# Fitting a Minibinder to a Surface of Mixed Chemistry

How does a small protein grip a surface that is both oily and charged? Nonpolar side chains favor being covered, whereas charged groups and exposed backbone give up water only at a cost, which a partner must repay. Both kinds of chemistry occur at this site, formed by helices and a connecting loop in the large polyvalent protein-associated domain-containing protein from Lightbulbvirus.

Target sequence, possibly a single domain of the protein: MKYNYMLLGRLQMDLDYYLGFGGRNEKHLFYSSIEEHIRETINLWKLLPVKPEWLRATKLIEYKNKALKN

Starting minibinder, 79 residues long: SFPEYILKLAKQDLEALKFLRKNGVDVSDEEIKRAELMYKIIKKYGNKLDKEEAEKIIRGDMRYLEQLYKNMPEKLKSQ

Predicted structure:
Amino acid sequence: MKYNYMLLGRLQMDLDYYLGFGGRNEKHLFYSSIEEHIRETINLWKLLPVKPEWLRATKLIEYKNKALKN
Amino acid sequence: SFPEYILKLAKQDLEALKFLRKNGVDVSDEEIKRAELMYKIIKKYGNKLDKEEAEKIIRGDMRYLEQLYKNMPEKLKSQ
């Protein structure tokens, strides 16, 4: 379970970079596409028995909207 | 306190899943119902749960949670 929280943190960090200084370059993502990366981030989040306070559902929707709009 | 904290988490988890589904994320009916049962059980028994019992509820499958809920007083089920 500890690994899943660490992986989730990495997936979020990849999204922050992708949407910022990474310039929407999918090579910066852990997964091979932004669509896959968003899907897997949400799936991992749902799997956790205690949702992390540092990544809330509103932020997940924000990532989804920003990543899939431009 | 521990009971208040766990109740807050259960409520937040339920509302988060509903929010995600409303916003187009695939969240199953079973995922919602599990979170609802967990919230209802913790709301009823939260002040009476020790840590071991809380972990059983958090790890419990739907069958366990349904059986636990069936043993709750009828008036709490109607809320």

All structures and effects on binding described here come from computation, not experiment. Each step makes one or two replacements in the parent sequence, the best binder design up to that point.

## The end of helix 1 and the adjoining loop

Problem: What follows from Phe19→Leu in helix 1, together with Asp26→Glu in the loop after it?

Solution: Predicted affinity rises, and both replacements enter the parent sequence. Phe19 lies against the target's Ala57, Thr58 and Ile61, while the smaller leucine keeps only Ile61. Glu26 preserves the backbone hydrogen bond to target Lys46. These contacts do not explain the gain, and neither replacement can claim it alone.

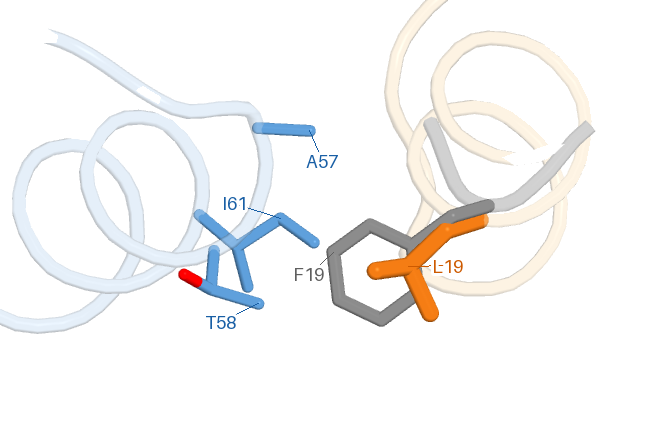
Phe19→Leu beside target Ala57, Thr58 and Ile61, with the old side chain gray, the new one orange and target residues blue. Dashes in these pictures mark polar contacts in a single prediction; the description keeps to bonds found in a majority of the models.

Problem: How does Asn23→Met, at the end of helix 1, affect the design?

Solution: Predicted affinity falls sharply. Asn23 rests on target Ile61, which might seem a natural partner for oily methionine, yet the variant has no reliable bound arrangement. The contacts leave the cause open.

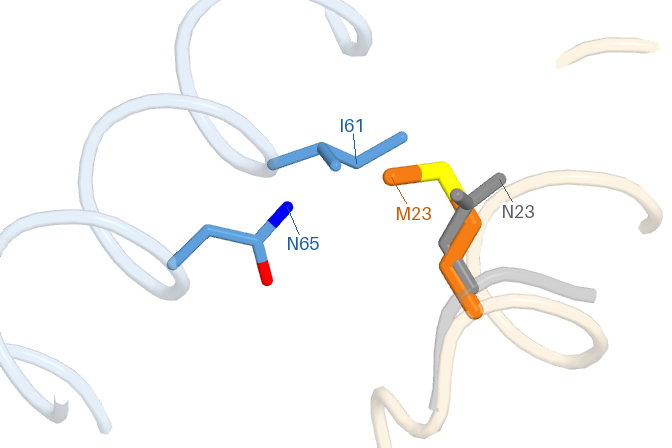
Asn23→Met, overlaid on the parent's pose, near target Ile61 and Asn65.

Problem: What does Val25→His do in the binder's loop?

Solution: It brings a large fall in predicted affinity. Valine sits against target Ile42 and Lys64, and with histidine the complex becomes uncertain. A larger, more polar ring probably fits poorly where a compact hydrocarbon meets the target.

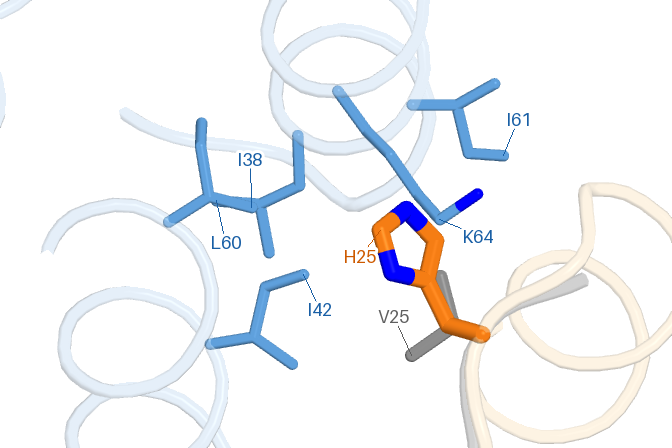
Val25→His on the parent's pose, among target Ile38, Ile42, Leu60, Ile61 and Lys64.

## The faces of helices 1 and 2

Problem: Farther back along helix 1, what comes of Ala16→Phe?

Solution: Predicted affinity falls steeply. Alanine's methyl group touches target Trp45, and the phenylalanine variant cannot be placed with confidence. Aromatic rings can stack, but they need room, and the helix may approach Trp45 too closely to allow it.

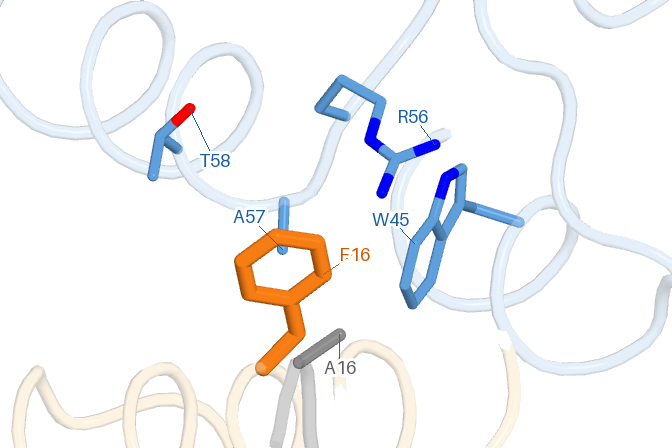
Ala16→Phe with target Trp45, Arg56, Ala57 and Thr58.

Problem: What if Val27→Tyr in the loop accompanies Glu31→Trp in helix 2?

Solution: The pair falls far below the parent sequence in predicted affinity. Val27 only grazes target Lys46, whereas Glu31 lies along that lysine and forms a salt bridge with it. The variant has no dependable placement. Losing the charge pair is a plausible cause, though either new ring could also crowd the site.

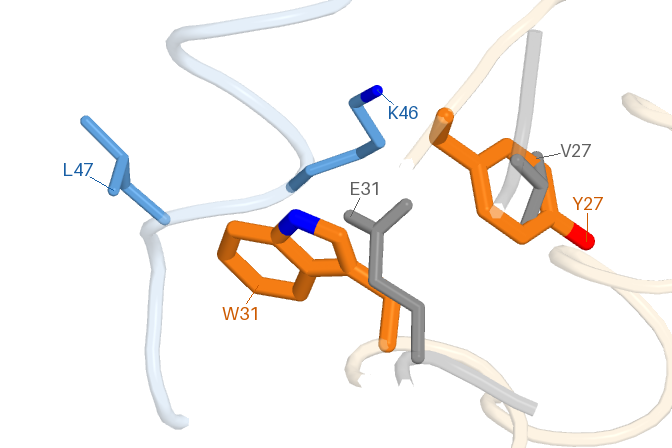
Glu31→Trp and Val27→Tyr near target Lys46 and Leu47.

Problem: How do Asn23→Leu and Glu31→Val fare together?

Solution: Predicted affinity falls by a wide margin. In the parent sequence these positions meet target Ile61 and Lys46, respectively, but their new contacts are uncertain. Valine has neither glutamate's reach nor its charge, which may matter, although leucine could share the blame.

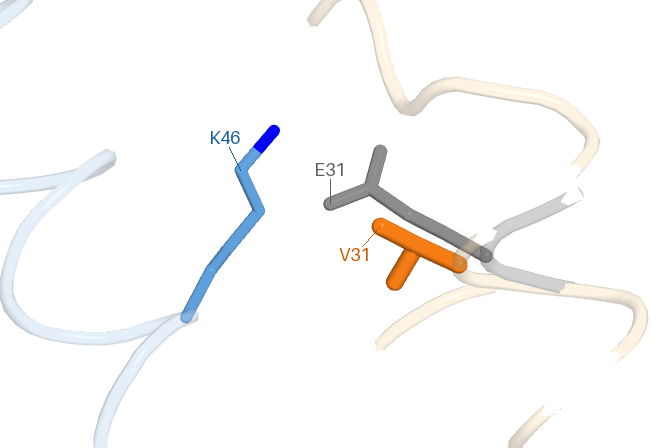
Glu31→Val, superimposed on the parent's pose, beside target Lys46.

Problem: At the same positions, what about Asn23→Ile with Glu31→Trp?

Solution: Again predicted affinity falls heavily, and no convincing complex emerges. Isoleucine could in principle take over asparagine's contact with target Ile61, but tryptophan cannot form a salt bridge to target Lys46. This step does not separate their effects.

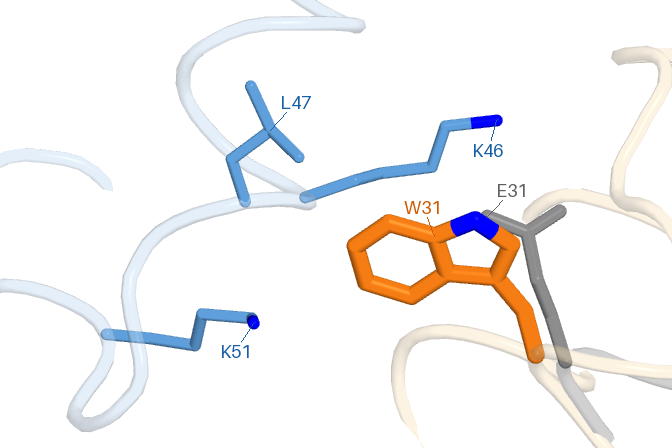
Glu31→Trp on the parent's pose, with target Lys46, Leu47 and Lys51.

Problem: What is the effect of Leu20→Tyr in helix 1?

Solution: Predicted affinity holds about level, and the parent sequence keeps leucine. Leu20 nestles against target Trp45, Ala57 and Ile61, and tyrosine extends that patch to Ile42 and Leu60. Elsewhere, however, binder Glu31 stops packing against target Lys46, and binder Ile58 leaves target Pro49. The local gains and distant losses may cancel.

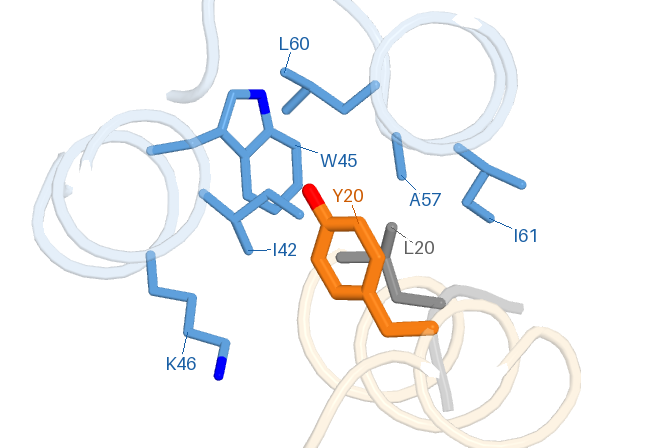
Leu20→Tyr among target Ile42, Trp45, Ala57, Leu60 and Ile61.

Problem: Where do Asp13→Ile in helix 1 and Leu37→Glu in helix 2 take the design?

Solution: Predicted affinity falls a long way. Asp13 touches target Lys51 and pairs with its charge, while Leu37 has no consistent target partner. The variant's position is unresolved. Removing the salt bridge may be responsible, or a charge at position 37 may disturb the binder's own packing.

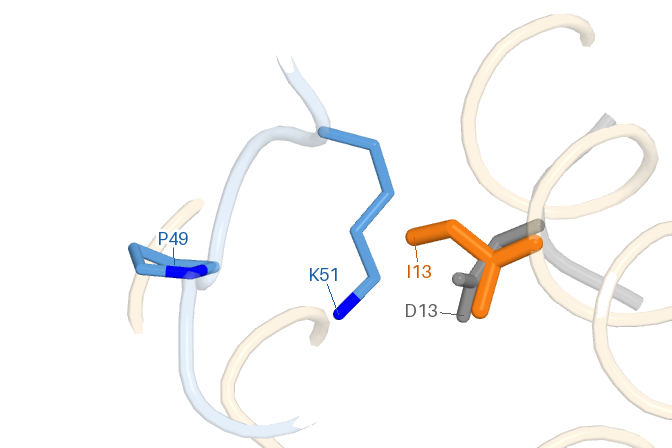
Asp13→Ile beside target Pro49 and Lys51.

Problem: What happens with Glu31→Asp alone?

Solution: There is a steep fall in predicted affinity. Glu31 offers target Lys46 both packing and a salt bridge, and the aspartate variant yields no trustworthy complex. Aspartate keeps the charge but is one methylene shorter, which suggests that the acid needs glutamate's reach.

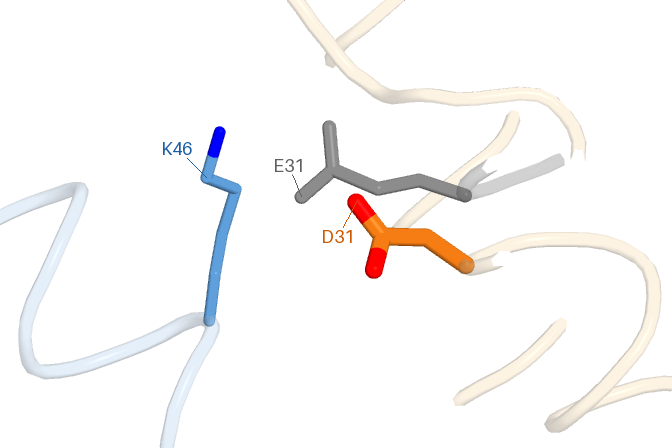
Glu31→Asp next to target Lys46.

Problem: How does helix 1 respond to Ala16→Met with Leu19→Phe?

Solution: Predicted affinity falls sharply. The parent's contacts here, with target Trp45 and Ile61 respectively, give way to an uncertain arrangement. The starting design accommodates Phe19, and enlarging Ala16 has already proved costly, so methionine is the likelier cause, though it is not tested alone.

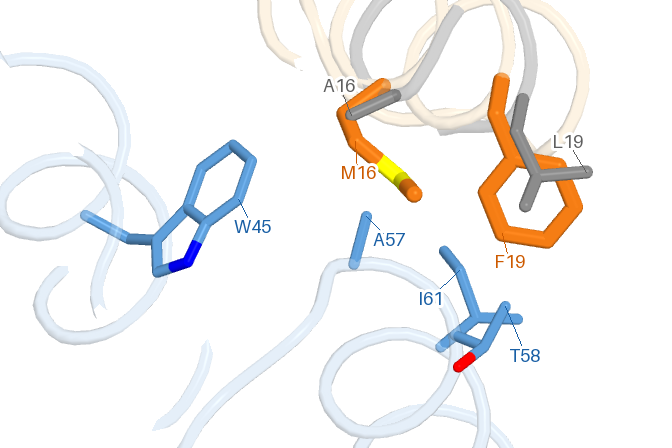
Ala16→Met and Leu19→Phe with target Trp45, Ala57, Thr58 and Ile61.

## Around the target's loop

Problem: What results from Asn23→Gln in helix 1 and Ile58→Leu in helix 3?

Solution: Predicted affinity rises greatly, and this variant becomes the parent sequence. Gln23 keeps an amide and still meets target Ile61, while position 58 moves from target Pro49 to Val50. Binder Tyr5 and Leu9 now lie against target Glu53, with Tyr5 also hydrogen bonding to it, and binder Val25 loses target Ile42. The binder appears to settle a little differently, and the credit belongs to the pair.

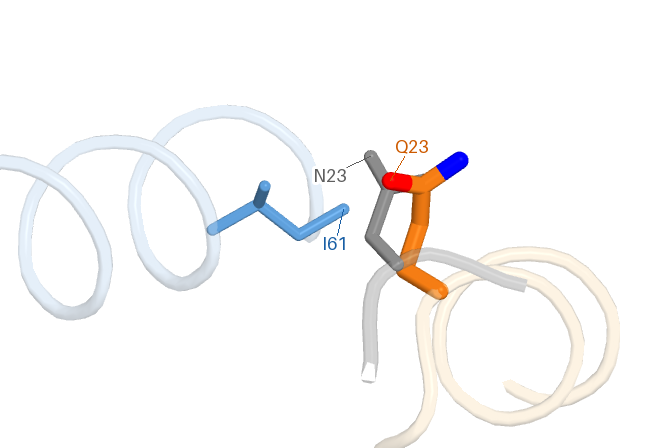
Asn23→Gln beside target Ile61.

Problem: What do Asp13→Glu and Leu58→Ala do to this parent sequence?

Solution: They produce a large fall in predicted affinity. Asp13 now touches target Lys51 and hydrogen bonds to its backbone, while Leu58 covers target Val50. The variant cannot be positioned reliably. A longer acid may overshoot the backbone, alanine may leave the valine uncovered, or both.

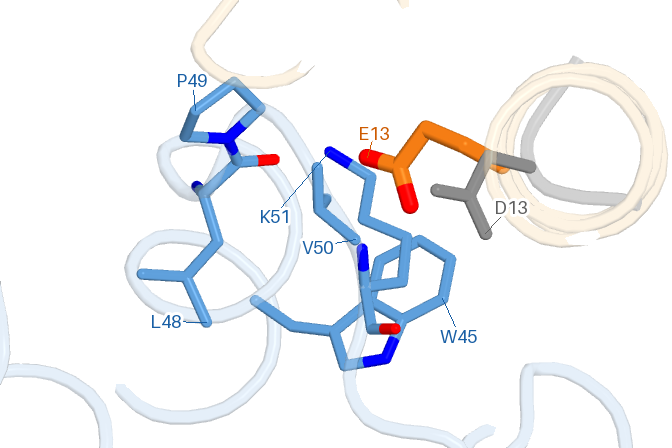
Asp13→Glu, overlaid on the parent's pose, near target Trp45 and Leu48 through Lys51.

Problem: And if Asp13→Tyr is combined with Glu31→Asp?

Solution: Predicted affinity falls far, leaving the binding geometry in doubt. Shortening Glu31, the partner of target Lys46, is already costly by itself in an earlier parent. Tyrosine may also disrupt the hydrogen bond to target Lys51, but its share is unknown.

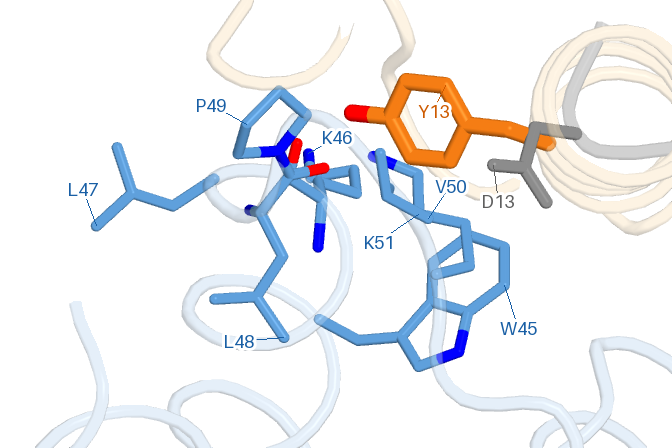
Asp13→Tyr on the parent's pose, alongside target Trp45 through Lys51.

Problem: How does the design fare with Gln12→Tyr in helix 1 and Arg34→Lys in helix 2?

Solution: Its predicted affinity falls steeply. Gln12 merely brushes target Glu53. Arg34, despite sitting near the like charge of target Lys51, rests on target Pro49 and hydrogen bonds to the target backbone at Lys46, Leu47 and Leu48. No clear complex is predicted for the variant. Lysine's amine probably cannot reproduce the network of arginine's broad guanidinium group, although tyrosine may contribute.

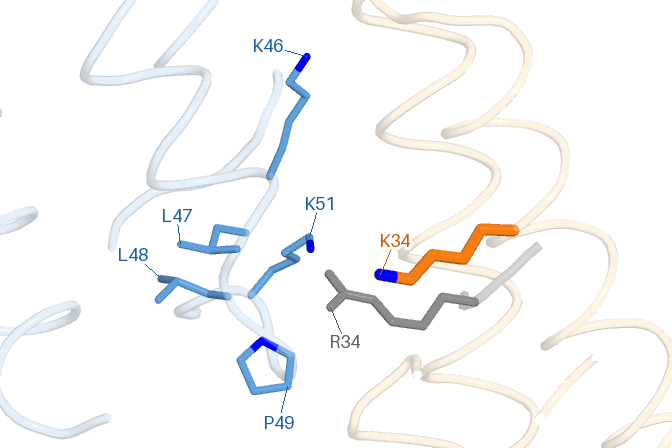
Arg34→Lys with target Lys46, Leu47, Leu48, Pro49 and Lys51.

Problem: What comes of Leu9→His and Leu20→Asn, both in helix 1?

Solution: Predicted affinity falls heavily. Leu9 touches target Glu53, and Leu20 covers target Trp45, Ala57 and Ile61, but where their replacements sit is unclear. Since tyrosine is tolerated at position 20, small, polar asparagine may offer too little nonpolar surface. Histidine's part cannot be separated out.

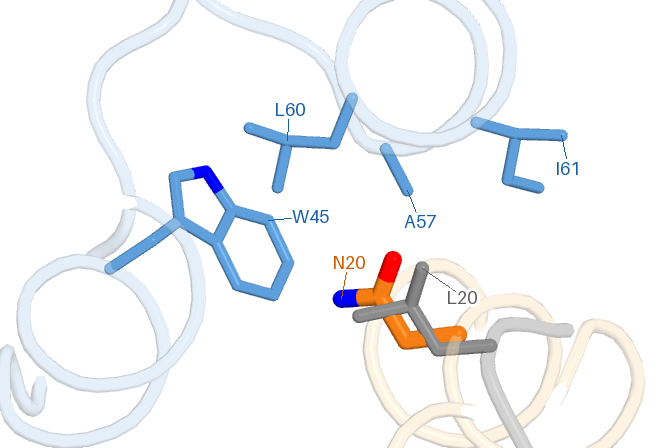
Leu20→Asn, superimposed on the parent's pose, among target Trp45, Ala57, Leu60 and Ile61.

Problem: Within helix 2, what follows from Glu31→Asp plus Arg34→Ile?

Solution: A large fall in predicted affinity follows, with no well-defined complex. The acid facing target Lys46 is shortened, and isoleucine's side chain cannot donate arginine's hydrogen bonds to the target backbone. Either change might suffice.

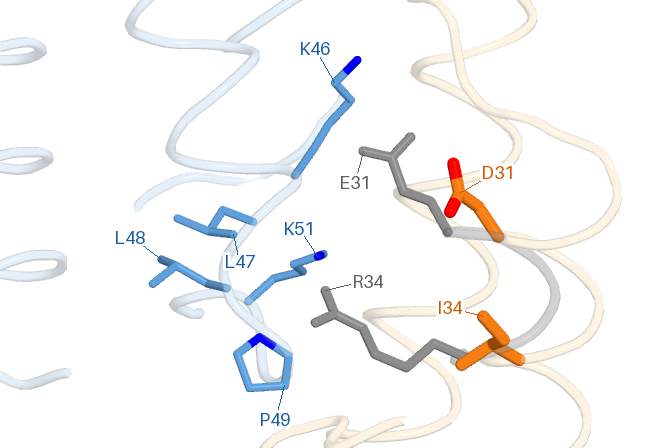
Arg34→Ile and Glu31→Asp on the parent's pose, near target Lys46 through Pro49 and Lys51.

Problem: What does Leu9→Lys do in helix 1?

Solution: Predicted affinity rises, and lysine joins the parent sequence. Leucine simply rests against target Glu53. Lysine keeps that contact and adds a salt bridge to it, while also touching target Val50 and hydrogen bonding to the backbone of target Lys51. Its hydrocarbon stem and charged tip seem to suit this mixed surface, outweighing the lost packing of binder Tyr5 against target Glu53.

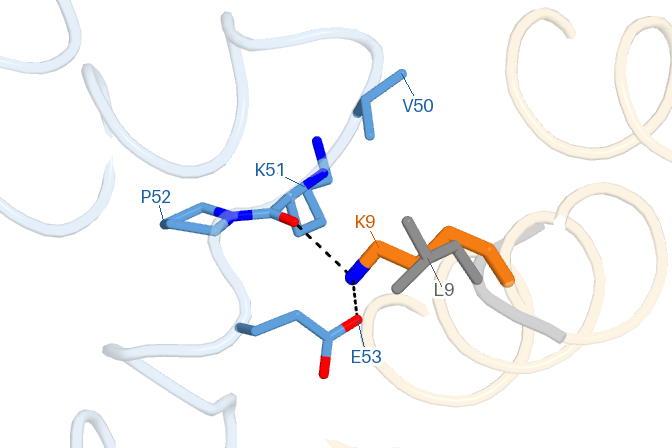
Leu9→Lys beside target Val50, Lys51, Pro52 and Glu53.

Problem: What is the effect of Asp13→Trp in helix 1 with Met38→Tyr in helix 2?

Solution: Predicted affinity falls sharply, so neither is kept. Asp13 hydrogen bonds to the backbone of target Lys51, and Met38 leans on target Pro49. The variant has no credible placement, perhaps because that bond is lost or because rigid rings crowd the target's loop.

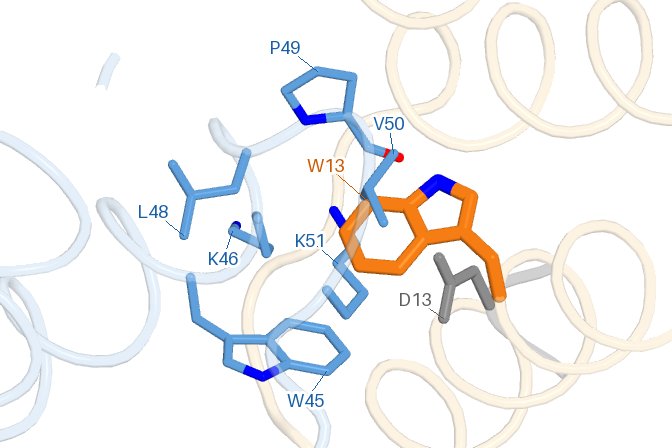
Asp13→Trp, overlaid on the parent's pose, with target Trp45, Lys46 and Leu48 through Lys51.

## The whole interface

The best design of the series carries Leu9→Lys, Phe19→Leu, Asn23→Gln, Asp26→Glu and Ile58→Leu. Its interface is modelled with confidence, and its predicted affinity is far above that of the start.

Final sequence: SFPEYILKKAKQDLEALKLLRKQGVEVSDEEIKRAELMYKIIKKYGNKLDKEEAEKILRGDMRYLEQLYKNMPEKLKSQ

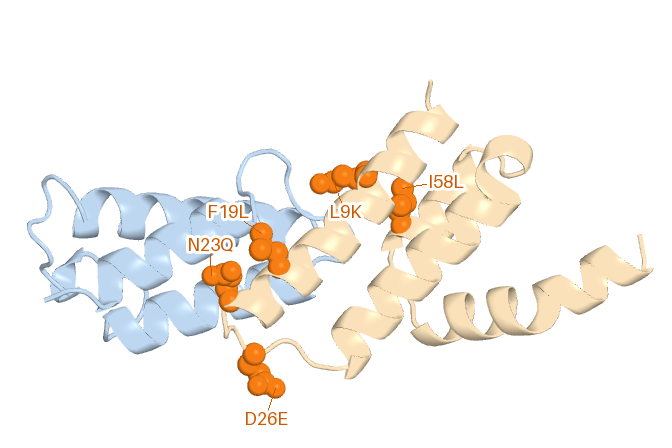
The final complex, with the target pale blue, the binder pale orange and side chains that differ from the start as orange spheres.

Against the target's nonpolar patch of Trp45, Ala57 and Ile61, the predictions favor a small alanine at binder position 16 and leucines at 19 and 20, with tyrosine an even trade at 20. At binder position 23 they favor an amide over the hydrophobic alternatives tried, and at 25 valine over histidine.

Along the target's stretch from Lys46 to Glu53, they favor polar groups of particular length and shape. The binder's Glu31 reaches target Lys46, its Lys9 pairs with target Glu53, and its Asp13 and Arg34 engage the target backbone. Nonpolar side chains at binder positions 38 and 58 cover target Pro49 and Val50. The evidence for positions 13, 19, 34, 38 and 58 rests on contacts and paired replacements, so it is less direct.

The predictions argue against adding bulk at binder position 16, shortening or removing the acid at 31, and disturbing the backbone hydrogen bonds made from 13 and 34. On this surface, keeping a side chain's charge is no guarantee of keeping its predicted contribution.